Engineer: The target is an addiction module antidote protein of the HigA family.

Target sequence: MTDFTTFETPAPHPGEHLREDYLPDYGLTAGALARAMGLKDRTRIERLIREKQPVTADTALRLARVFGTSADFWINLQTTHDLSKAAIAARDDLAKIQPLAPR

Starting antibody Fv, numbered sequentially along each chain: VH: QVQLKQSGPGLVQPSQSLSITCTVSGFSLRRYVVHWVRQSPGKGLEWLGLIFQILLFNYSPAFISRLSISEDNSKSQVFFKMNSLQADDTAIYFCARGQHKFGKGAMEYWGQGTSVTVSS VL: DIVMTQSQKFMSTTVGDRVSITCKASQNIGGPVAWYQQKPGQSPKLLIYSASKRETGVPDRFTGSGSGTDFTLTISNMQSEDLADYFCQQSSPSFTNTFGGGTKLEIK

Backbone model:
């Protein structure tokens, strides 16, 4: 397991992959993807590609159906982004935390 | 220029672990998948597993119980570890770059290979 | 998992010939098939991805075709440098990959 406190920049948000890779490669707009996912409107997808919302479990399940991935693919992209971002932001504070003595 | 450079031991004792490091240059591990594949005269090319962005790893069912793939993005390195090696694990082991998107999962660039012999 | 079968382990050919190497998937996979060339002592080299798209720098004489379960790599106007092992590969949507057993081209 990689120590997330060694990251210099956050891992990409899942929205970056969606915006830069998936939408262009499939010729989809945010609205078209929202319709393919069975969403009422495009707001969720627009916020996701602007990286203003995380991938939730519901979103991961819907993306997986549309793109033929597993749902945990999208969840794990989000988790790696969140951990790397938090580790960078808290690096000095985390370094002060001492492990408990072994029993 | 995209390059994958492999290092690791060529001779391993039975029941011991194999460790190989794949050092990449010319691309970011943040954007590309790294696959591991081995090749033996009797079994041909066998896909072993992949890693993408640290926590996205998948292993072939045949190897899942003894395989570990990890990465250190700050060093541009991917680490392959396989436990409990036996004689039929003798093979050339490769790392290779791919994309995670459907239809683009081909392995575009390969490392030079690491020849591994499991001796008695 | 998807099994990829290359039923011809060896094929004899002559420079200038047209050669077709086949690969059959154990179930309908659509089109995510790649083809690789491997010469002795070398790493595999990507020739074809997405069943029919040629990788950059690959000569026009290499063509990929097929869909569903049946895929073909065709080499027109066979050259001596094309004598090699050829492997097909399938990518699963769930990140599982499988390779065919390979086909070795030999001189007649």
């Amino acid at each position: 397991m990689t120590d997330f406190t060694t990251f210099e920049t956050p891992a990409p948000h899942p929205g970056e992959h969606l915006r830069e890779d998936y939408l262009p490669d499939y010729g989809l707009t945010a609205g078209a993807l929202a319709r393919a996912m069975g969403l009422k409107d495009r707001t969720r997808i627009e916020r996701l590609i602007r990286e203003k919302q995380p991938v939730t479990a519901d979103t991961a399940l819907r993306l997986a159906r549309v793109f033929g991935t597993s749902a945990d693919f999208w969840i794990n992209l989000q988790t790696t982004h969140d951990l790397s971002k938090a580790a960078i932001a808290a690096r000095d504070d985390l370094a002060k935390i001492q492990p408990l003595a072994p029993r | 220029q995209v390059q994958l450079k492999q290092s690791g031991p060529g001779l391993v004792q039975p029941s011991q672990s194999l460790s190989i490091t794949c050092t990449v240059s010319g691309f970011s591990l943040r954007r590309y998948v790294v696959h591991w594949v081995r090749q033996s005269p009797g079994k041909g090319l066998e896909w072993l597993g992949l890693i993408f962005q640290i926590l996205l790893f998948n292993y072939s069912p045949a190897f899942i119980s003894r395989l570990s793939i990890s990465e250190d993005n700050s060093k541009s390195q991917v680490f392959f570890k396989m436990n409990s090696l036996q004689a039929d694990d003798t093979a050339i082991y490769f790392c290779a770059r791919g994309q995670h998107k459907f239809g683009k999962g081909a392995m575009e660039y390969w490392g030079q290979g690491t020849s591994v012999t499991v001796s008695s | 998992d998807i099994v990829m079968t290359q039923s011809q382990k060896f094929m004899s050919t002559t420079v200038g010939d047209r050669v077709s190497i086949t690969c059959k998937a154990s179930q309908n996979i659509g089109g995510p098939v790649a083809w690789y060339q491997q010469k002795p002592g070398q790493s595999p080299k990507l020739l074809i991805y997405s069943a029919s798209k040629r990788e950059t720098g690959v000569p026009d004489r290499f063509t990929g075709s097929g869909s569903g379960t049946d895929f073909t790599l065709t080499i027109s106007n066979m050259q001596s440098e094309d004598l090699a092992d050829y492997f097909c590969q399938q990518s699963s949507p769930s990140f599982t990959n499988t390779f065919g057993g390979g086909t070795k081209l030999e001189i007649k």

Analyst: All structures and binding effects here are computed predictions, and none is measured.

Engineer: What does heavy L56I with light S94L do?

Analyst: Heavy Leu56, in CDR-H2, rests against target Phe73, Asn76 and Leu77, while light Ser94, in CDR-L3, has no lasting contact. Predicted binding is much stronger, and this mutant becomes the reference. Ile56 keeps the same partners and Leu94 reaches target Thr69. Added nonpolar contact may help, though either mutation could be responsible.

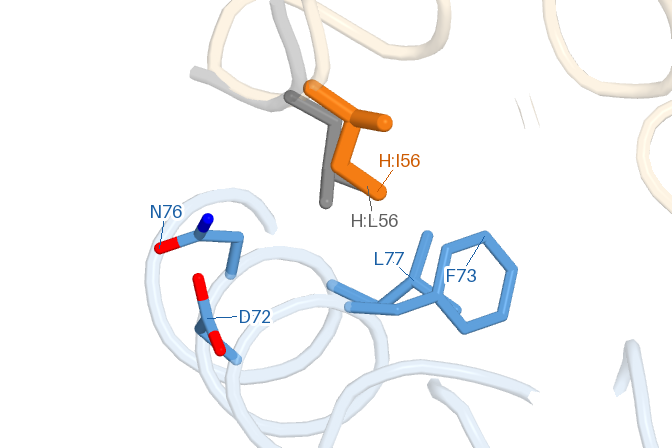
Heavy L56I beside target Phe73, Asn76 and Leu77, with the old side chain gray, the new one orange and target residues blue. Only one of the repeated predictions is pictured each time, with dashes for its possible hydrogen bonds; the text follows the consensus of the predictions, so the two can differ.

Engineer: What about heavy R30H/F52D?

Analyst: Arg30, in CDR-H1, touches target Pro12, hydrogen-bonds to the Pro10 backbone and forms a salt bridge with Glu16. Phe52 lies against target Phe73 and Leu77. The mutant ranks far lower, with no reliable placement on the target. Putting a charge against those hydrophobic residues is plausibly costly, but His30 may contribute.

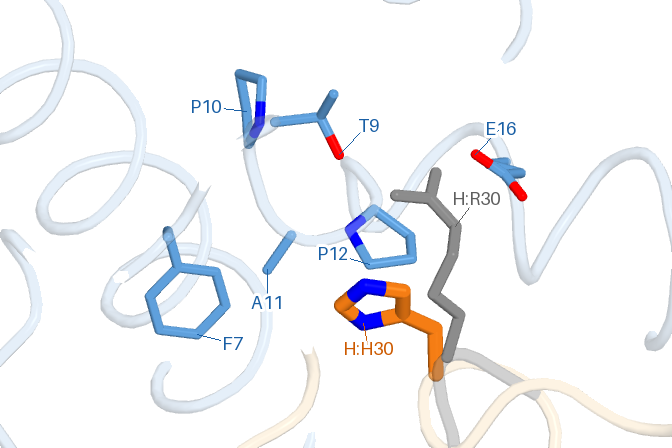
Heavy R30H, overlaid on the reference pose, near target Pro10, Pro12 and Glu16.

Engineer: And heavy R30S/L55F?

Analyst: Arg30 has those same partners, and Leu55 sits against target Phe4, Asn76 and Thr79. The pair is predicted to destabilize the complex greatly. The pose is too uncertain to read contacts from, so I can only suggest that serine is too small or phenylalanine too bulky.

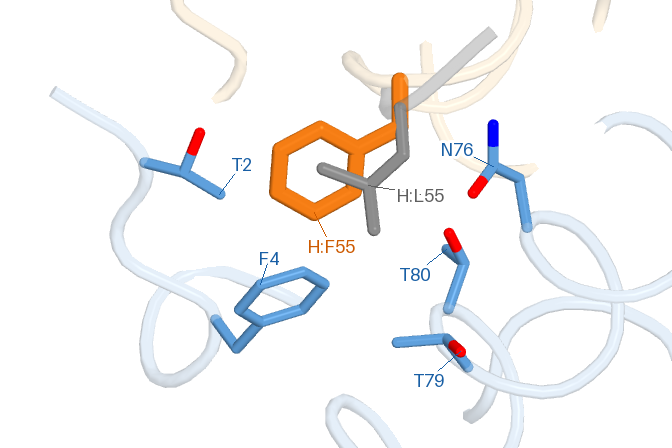
Heavy L55F near target Phe4, Asn76 and Thr79.

Engineer: How does heavy R30L/F102P fare?

Analyst: It replaces Arg30 along with Phe102, a CDR-H3 residue that only grazes target Tyr26, Phe67 and Gly68. The modelled interaction gets stronger, and both mutations enter the reference. Leu30 nestles against target Phe7, Ala11 and Pro12, while heavy Arg31 takes over the Glu16 salt bridge. Pro102 touches target Thr69. Leucine probably suits that nonpolar patch, and proline may stiffen the loop.

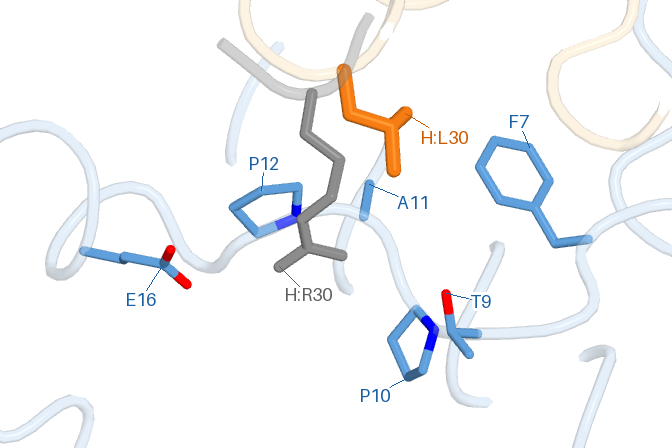
Heavy R30L beside target Phe7, Ala11, Pro12 and Glu16.

Engineer: What happens with heavy L55I/I56K?

Analyst: Leu55 contacts target Phe4, Asn76 and Thr79, and Ile56 contacts Phe73, Asn76 and Leu77. The predicted effect is negative. Ile55 merely brushes the target and Lys56 finds no stable partner. This largely hydrophobic surface probably suits lysine poorly, though the altered branching at 55 may also matter.

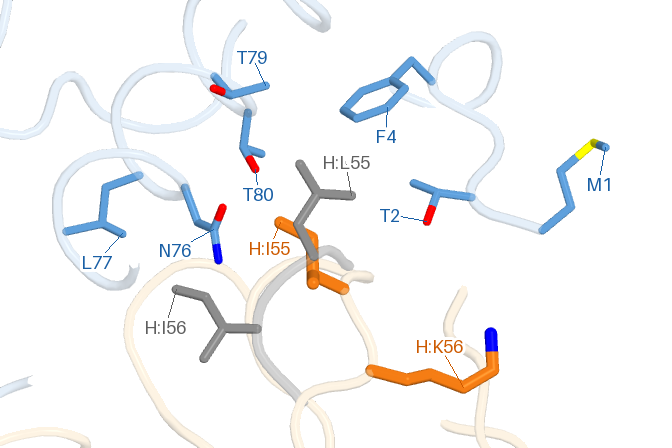
Heavy L55I/I56K near target Phe4, Asn76, Leu77 and Thr79.

Engineer: What about heavy K101T alone?

Analyst: Lys101, in CDR-H3, lies against target Tyr22 and forms a salt bridge with Asp25. The mutation is predicted to stabilize the complex and is carried forward. Thr101 hydrogen-bonds to Asp25 and fits against Asp21 and Tyr22, while heavy His100 and Arg31 regain bonds to Asp21. A short polar side chain seems to satisfy Asp25 while letting its neighbours settle.

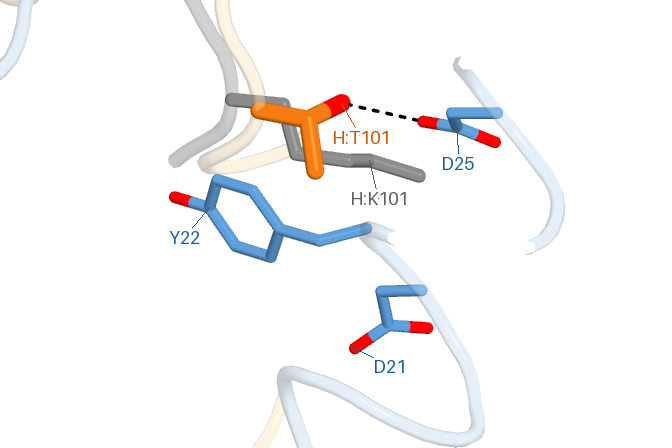
Heavy K101T beside target Asp21, Tyr22 and Asp25.

Engineer: Does heavy L30I make a difference?

Analyst: Leu30 covers target Phe7, Ala11 and Pro12. With isoleucine, predicted binding is weaker. Ile30 keeps Phe7 and Pro12 but misses Ala11, and heavy Arg31 loses its salt bridge to target Asp21. The two side chains are the same size, so the branch point probably decides the fit.

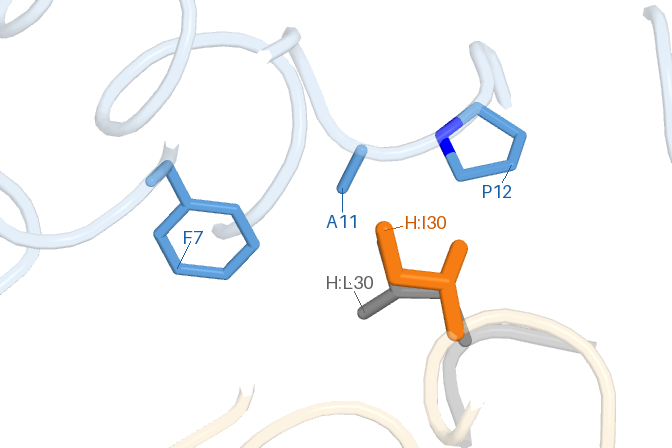
Heavy L30I beside target Phe7, Ala11 and Pro12.

Engineer: And heavy P102E with light L94N?

Analyst: In the current reference, heavy Pro102 rests on target Tyr22 and light Leu94 on Thr69. This mutant ranks much lower. Glu102 only skims target Asp25 and Tyr26, and Asn94 makes no persistent contact. Losing nonpolar contact on both chains, and bringing an acid near Asp25, could each contribute.

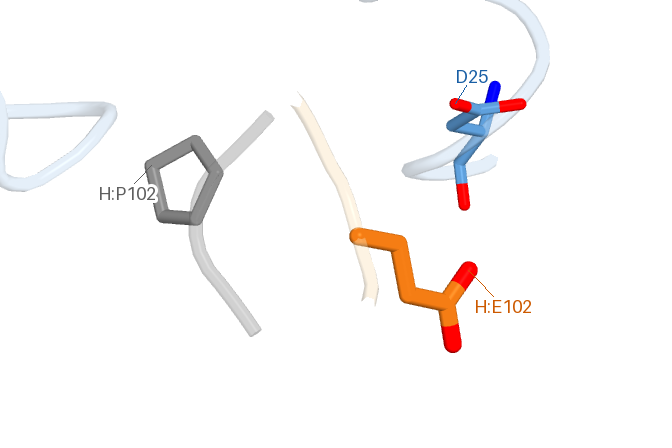
Heavy P102E near target Asp25, with the reference binder overlaid on the mutant's pose.

Engineer: What comes of heavy L30E/I56L?

Analyst: Leu30 has its patch of target Phe7, Ala11 and Pro12, and Ile56 has Phe73, Asn76 and Leu77. The modelled interaction gets far weaker. Glu30 retains only Pro12, whereas the restored Leu56 keeps its partners. I suspect the charge on a nonpolar patch, though the mutations are not separated.

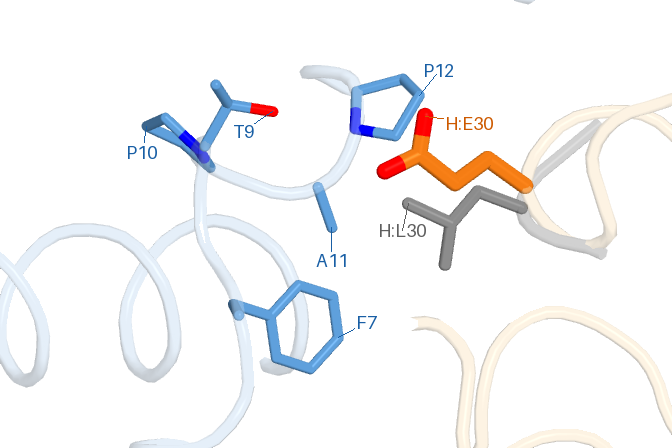
Heavy L30E near target Phe7, Ala11 and Pro12.

Engineer: How about heavy I54V/P102L?

Analyst: Ile54, in CDR-H2, touches target Thr2 and Phe7, and Pro102 touches Tyr22. The pair is predicted to destabilize the complex. Val54 keeps the same partners, while Leu102 shifts to target Tyr26 and makes a backbone hydrogen bond there. Light Phe95 loses target Phe73. The loop may sit less well without proline, but valine could share the cost.

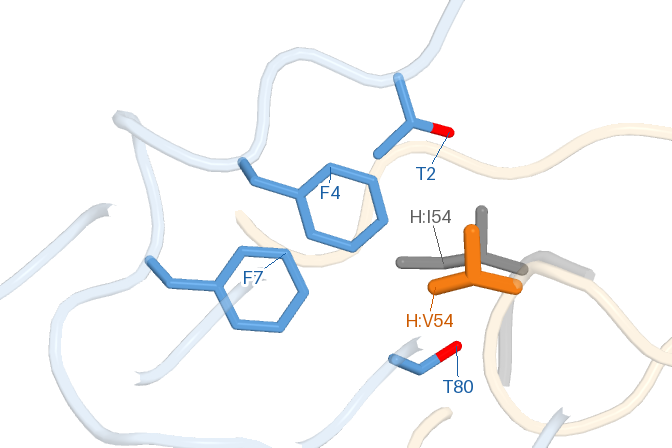
Heavy I54V beside target Thr2 and Phe7.

Engineer: What does heavy P102R do by itself?

Analyst: It replaces the proline lying against target Tyr22. The predicted effect is strongly negative. Arg102 hardly reaches target Asp25 and Tyr26, and heavy Arg31 loses its salt bridge to Asp21. Even with acids nearby, a positive charge apparently cannot replace proline's compact shape.

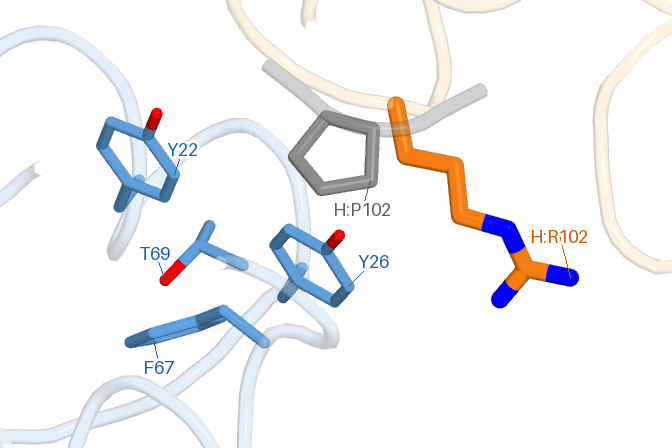
Heavy P102R near target Tyr22 and Tyr26.

Engineer: And heavy Q53W/I54T?

Analyst: Gln53 hydrogen-bonds to target His17 and touches Leu77, while Ile54 meets Thr2 and Phe7. Predicted binding is much weaker. Trp53 lies against target Thr2, Phe7 and Thr80 instead, and Thr54 scarcely meets Thr2. Heavy residues 30, 55 and 56 also lose contacts, suggesting that the large ring displaces its neighbours, although threonine's share is unknown.

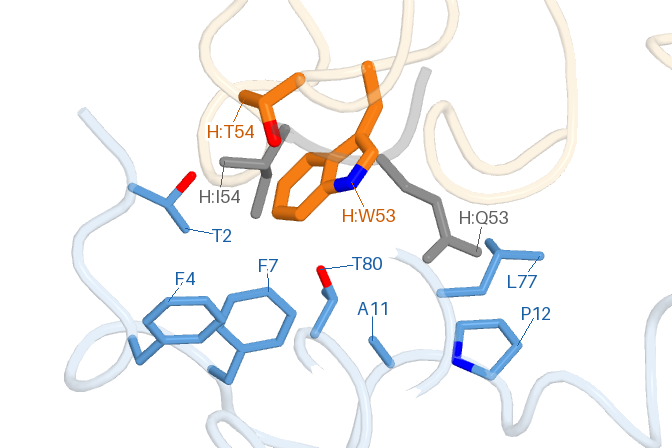
Heavy Q53W/I54T near target Thr2, Phe7, Leu77 and Thr80.

Engineer: What about heavy L55S with light F95Y?

Analyst: Heavy Leu55 contacts target Asn76 and Thr79, and light Phe95 leans on Phe73. The mutant ranks lower. Ser55 hydrogen-bonds to target Thr80 and Tyr95 to the Ser70 backbone. These bonds probably fail to repay the lost packing, since polar groups must give up water to form them.

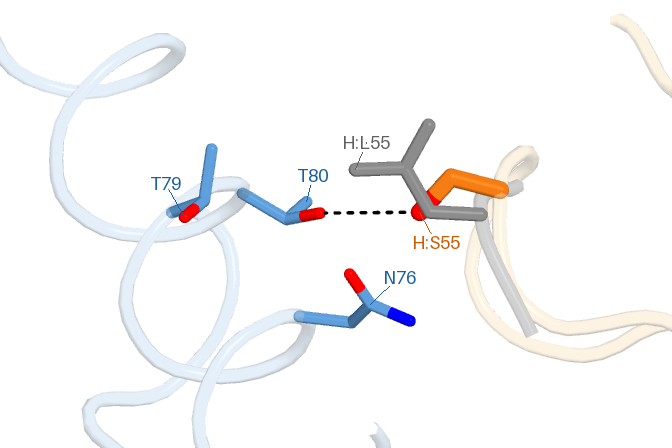
Heavy L55S near target Asn76, Thr79 and Thr80.

Engineer: How does heavy H100D/T101H turn out?

Analyst: His100 touches target His17 and hydrogen-bonds to Asp21 and Tyr22, and Thr101 hydrogen-bonds to Asp25. The change is predicted to destabilize the complex substantially. Asp100 bonds to His17 but sits close to the like-charged Asp21. His101 spreads over the site without the Asp25 bond. Both repulsion and that lost bond are plausible causes.

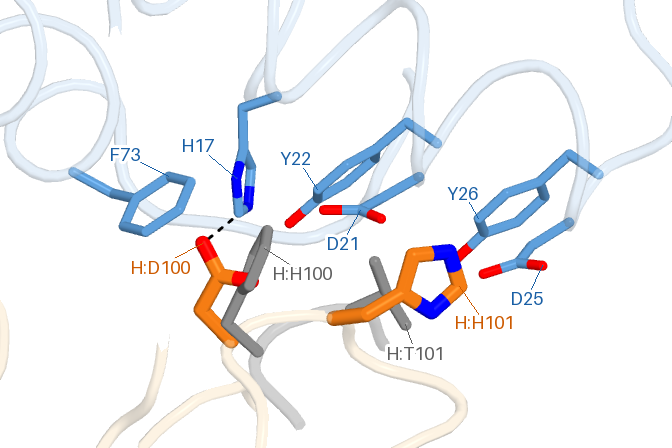
Heavy H100D/T101H beside target His17, Asp21, Tyr22 and Asp25.

Engineer: What if heavy P102F restores the original residue?

Analyst: That swaps out only the proline against target Tyr22. The modelled interaction gets weaker, and Phe102 makes just a glancing contact with target Tyr26. This isolates a benefit of proline in the current reference, perhaps because it holds the loop in a suitable shape.

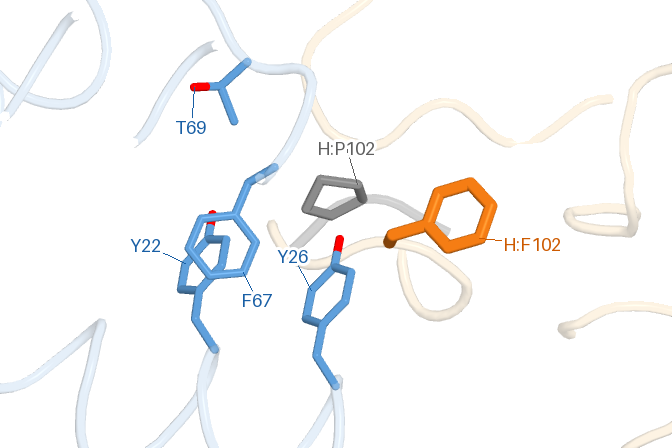
Heavy P102F near target Tyr22 and Tyr26.

Engineer: And heavy H100K with light P93N?

Analyst: Heavy His100 engages target His17, Asp21 and Tyr22, while light Pro93 has no regular partner. The predicted effect is negative. Lys100 bonds to His17 and forms a salt bridge with Asp21, which heavy Arg31 loses. Asn93 stays clear of the target. The contacts don't clearly explain the drop, which might come from loosening CDR-L3.

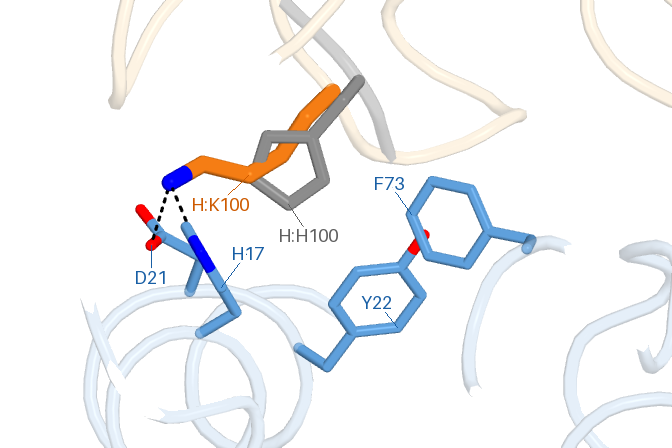
Heavy H100K beside target His17, Asp21 and Tyr22.

Engineer: What about heavy I54G/H100K?

Analyst: Ile54 rests against target Thr2 and Phe7, and His100 has the partners just described. Predicted binding is stronger, making this mutant the reference. Gly54 forms a backbone hydrogen bond to target Thr2, and heavy Leu55 regains Phe4. Lys100 pairs with target Asp21 and hydrogen-bonds to the Glu20 backbone. Glycine may let CDR-H2 settle closer. Lysine appears in both a higher- and a lower-ranked pair, so its own effect is unresolved.

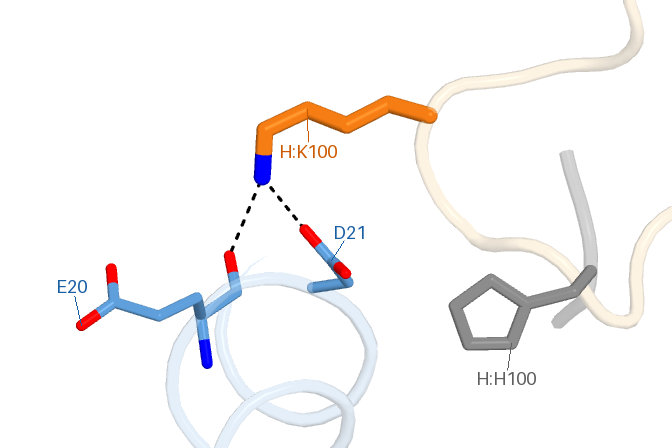
Heavy H100K beside target Glu20 and Asp21, with the previous reference overlaid on the mutant's pose.

Engineer: Which design is best overall?

Analyst: That last mutant, which carries heavy R30L/I54G/L56I/H100K/K101T/F102P and light S94L. It ranks far higher than the start, and its interface is predicted with confidence.

Final sequences: VH: QVQLKQSGPGLVQPSQSLSITCTVSGFSLLRYVVHWVRQSPGKGLEWLGLIFQGLIFNYSPAFISRLSISEDNSKSQVFFKMNSLQADDTAIYFCARGQKTPGKGAMEYWGQGTSVTVSS VL: DIVMTQSQKFMSTTVGDRVSITCKASQNIGGPVAWYQQKPGQSPKLLIYSASKRETGVPDRFTGSGSGTDFTLTISNMQSEDLADYFCQQSSPLFTNTFGGGTKLEIK

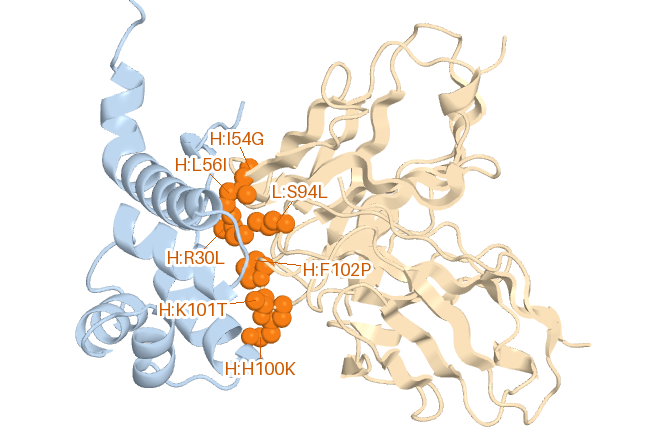
The final complex, with the target pale blue, the binder pale orange and side chains that differ from the start as orange spheres.

Engineer: So what does this target want from a binder?

Analyst: The predictions favor well-fitted nonpolar side chains on its hydrophobic patches, mostly supplied by the heavy chain. Leu30 meets target Phe7 and Ala11, Leu55 meets Phe4 and Thr79, and Phe52 and Ile56 meet Leu77. Between them, heavy Gln53 bonds to target His17, and Gly54 offers its backbone to Thr2.

The target's acidic stretch favors positive charges and hydrogen-bond donors: heavy Arg31 for Glu16, Lys100 for Asp21, and Thr101 and Lys104 for Asp25. Heavy Pro102 fits against target His17, Tyr22 and Phe73. The light chain adds little direct contact, with Pro93 touching target Thr69 in the final model.

Single mutations give the clearest evidence, favoring leucine over isoleucine at heavy 30, threonine over lysine at 101, and proline over arginine or phenylalanine at 102. Paired mutations argue, less certainly, against charges at heavy 52 and 56, acids at 30, 100 and 102, bulky rings at 53 and 55, and trading hydrophobic packing for isolated hydrogen bonds.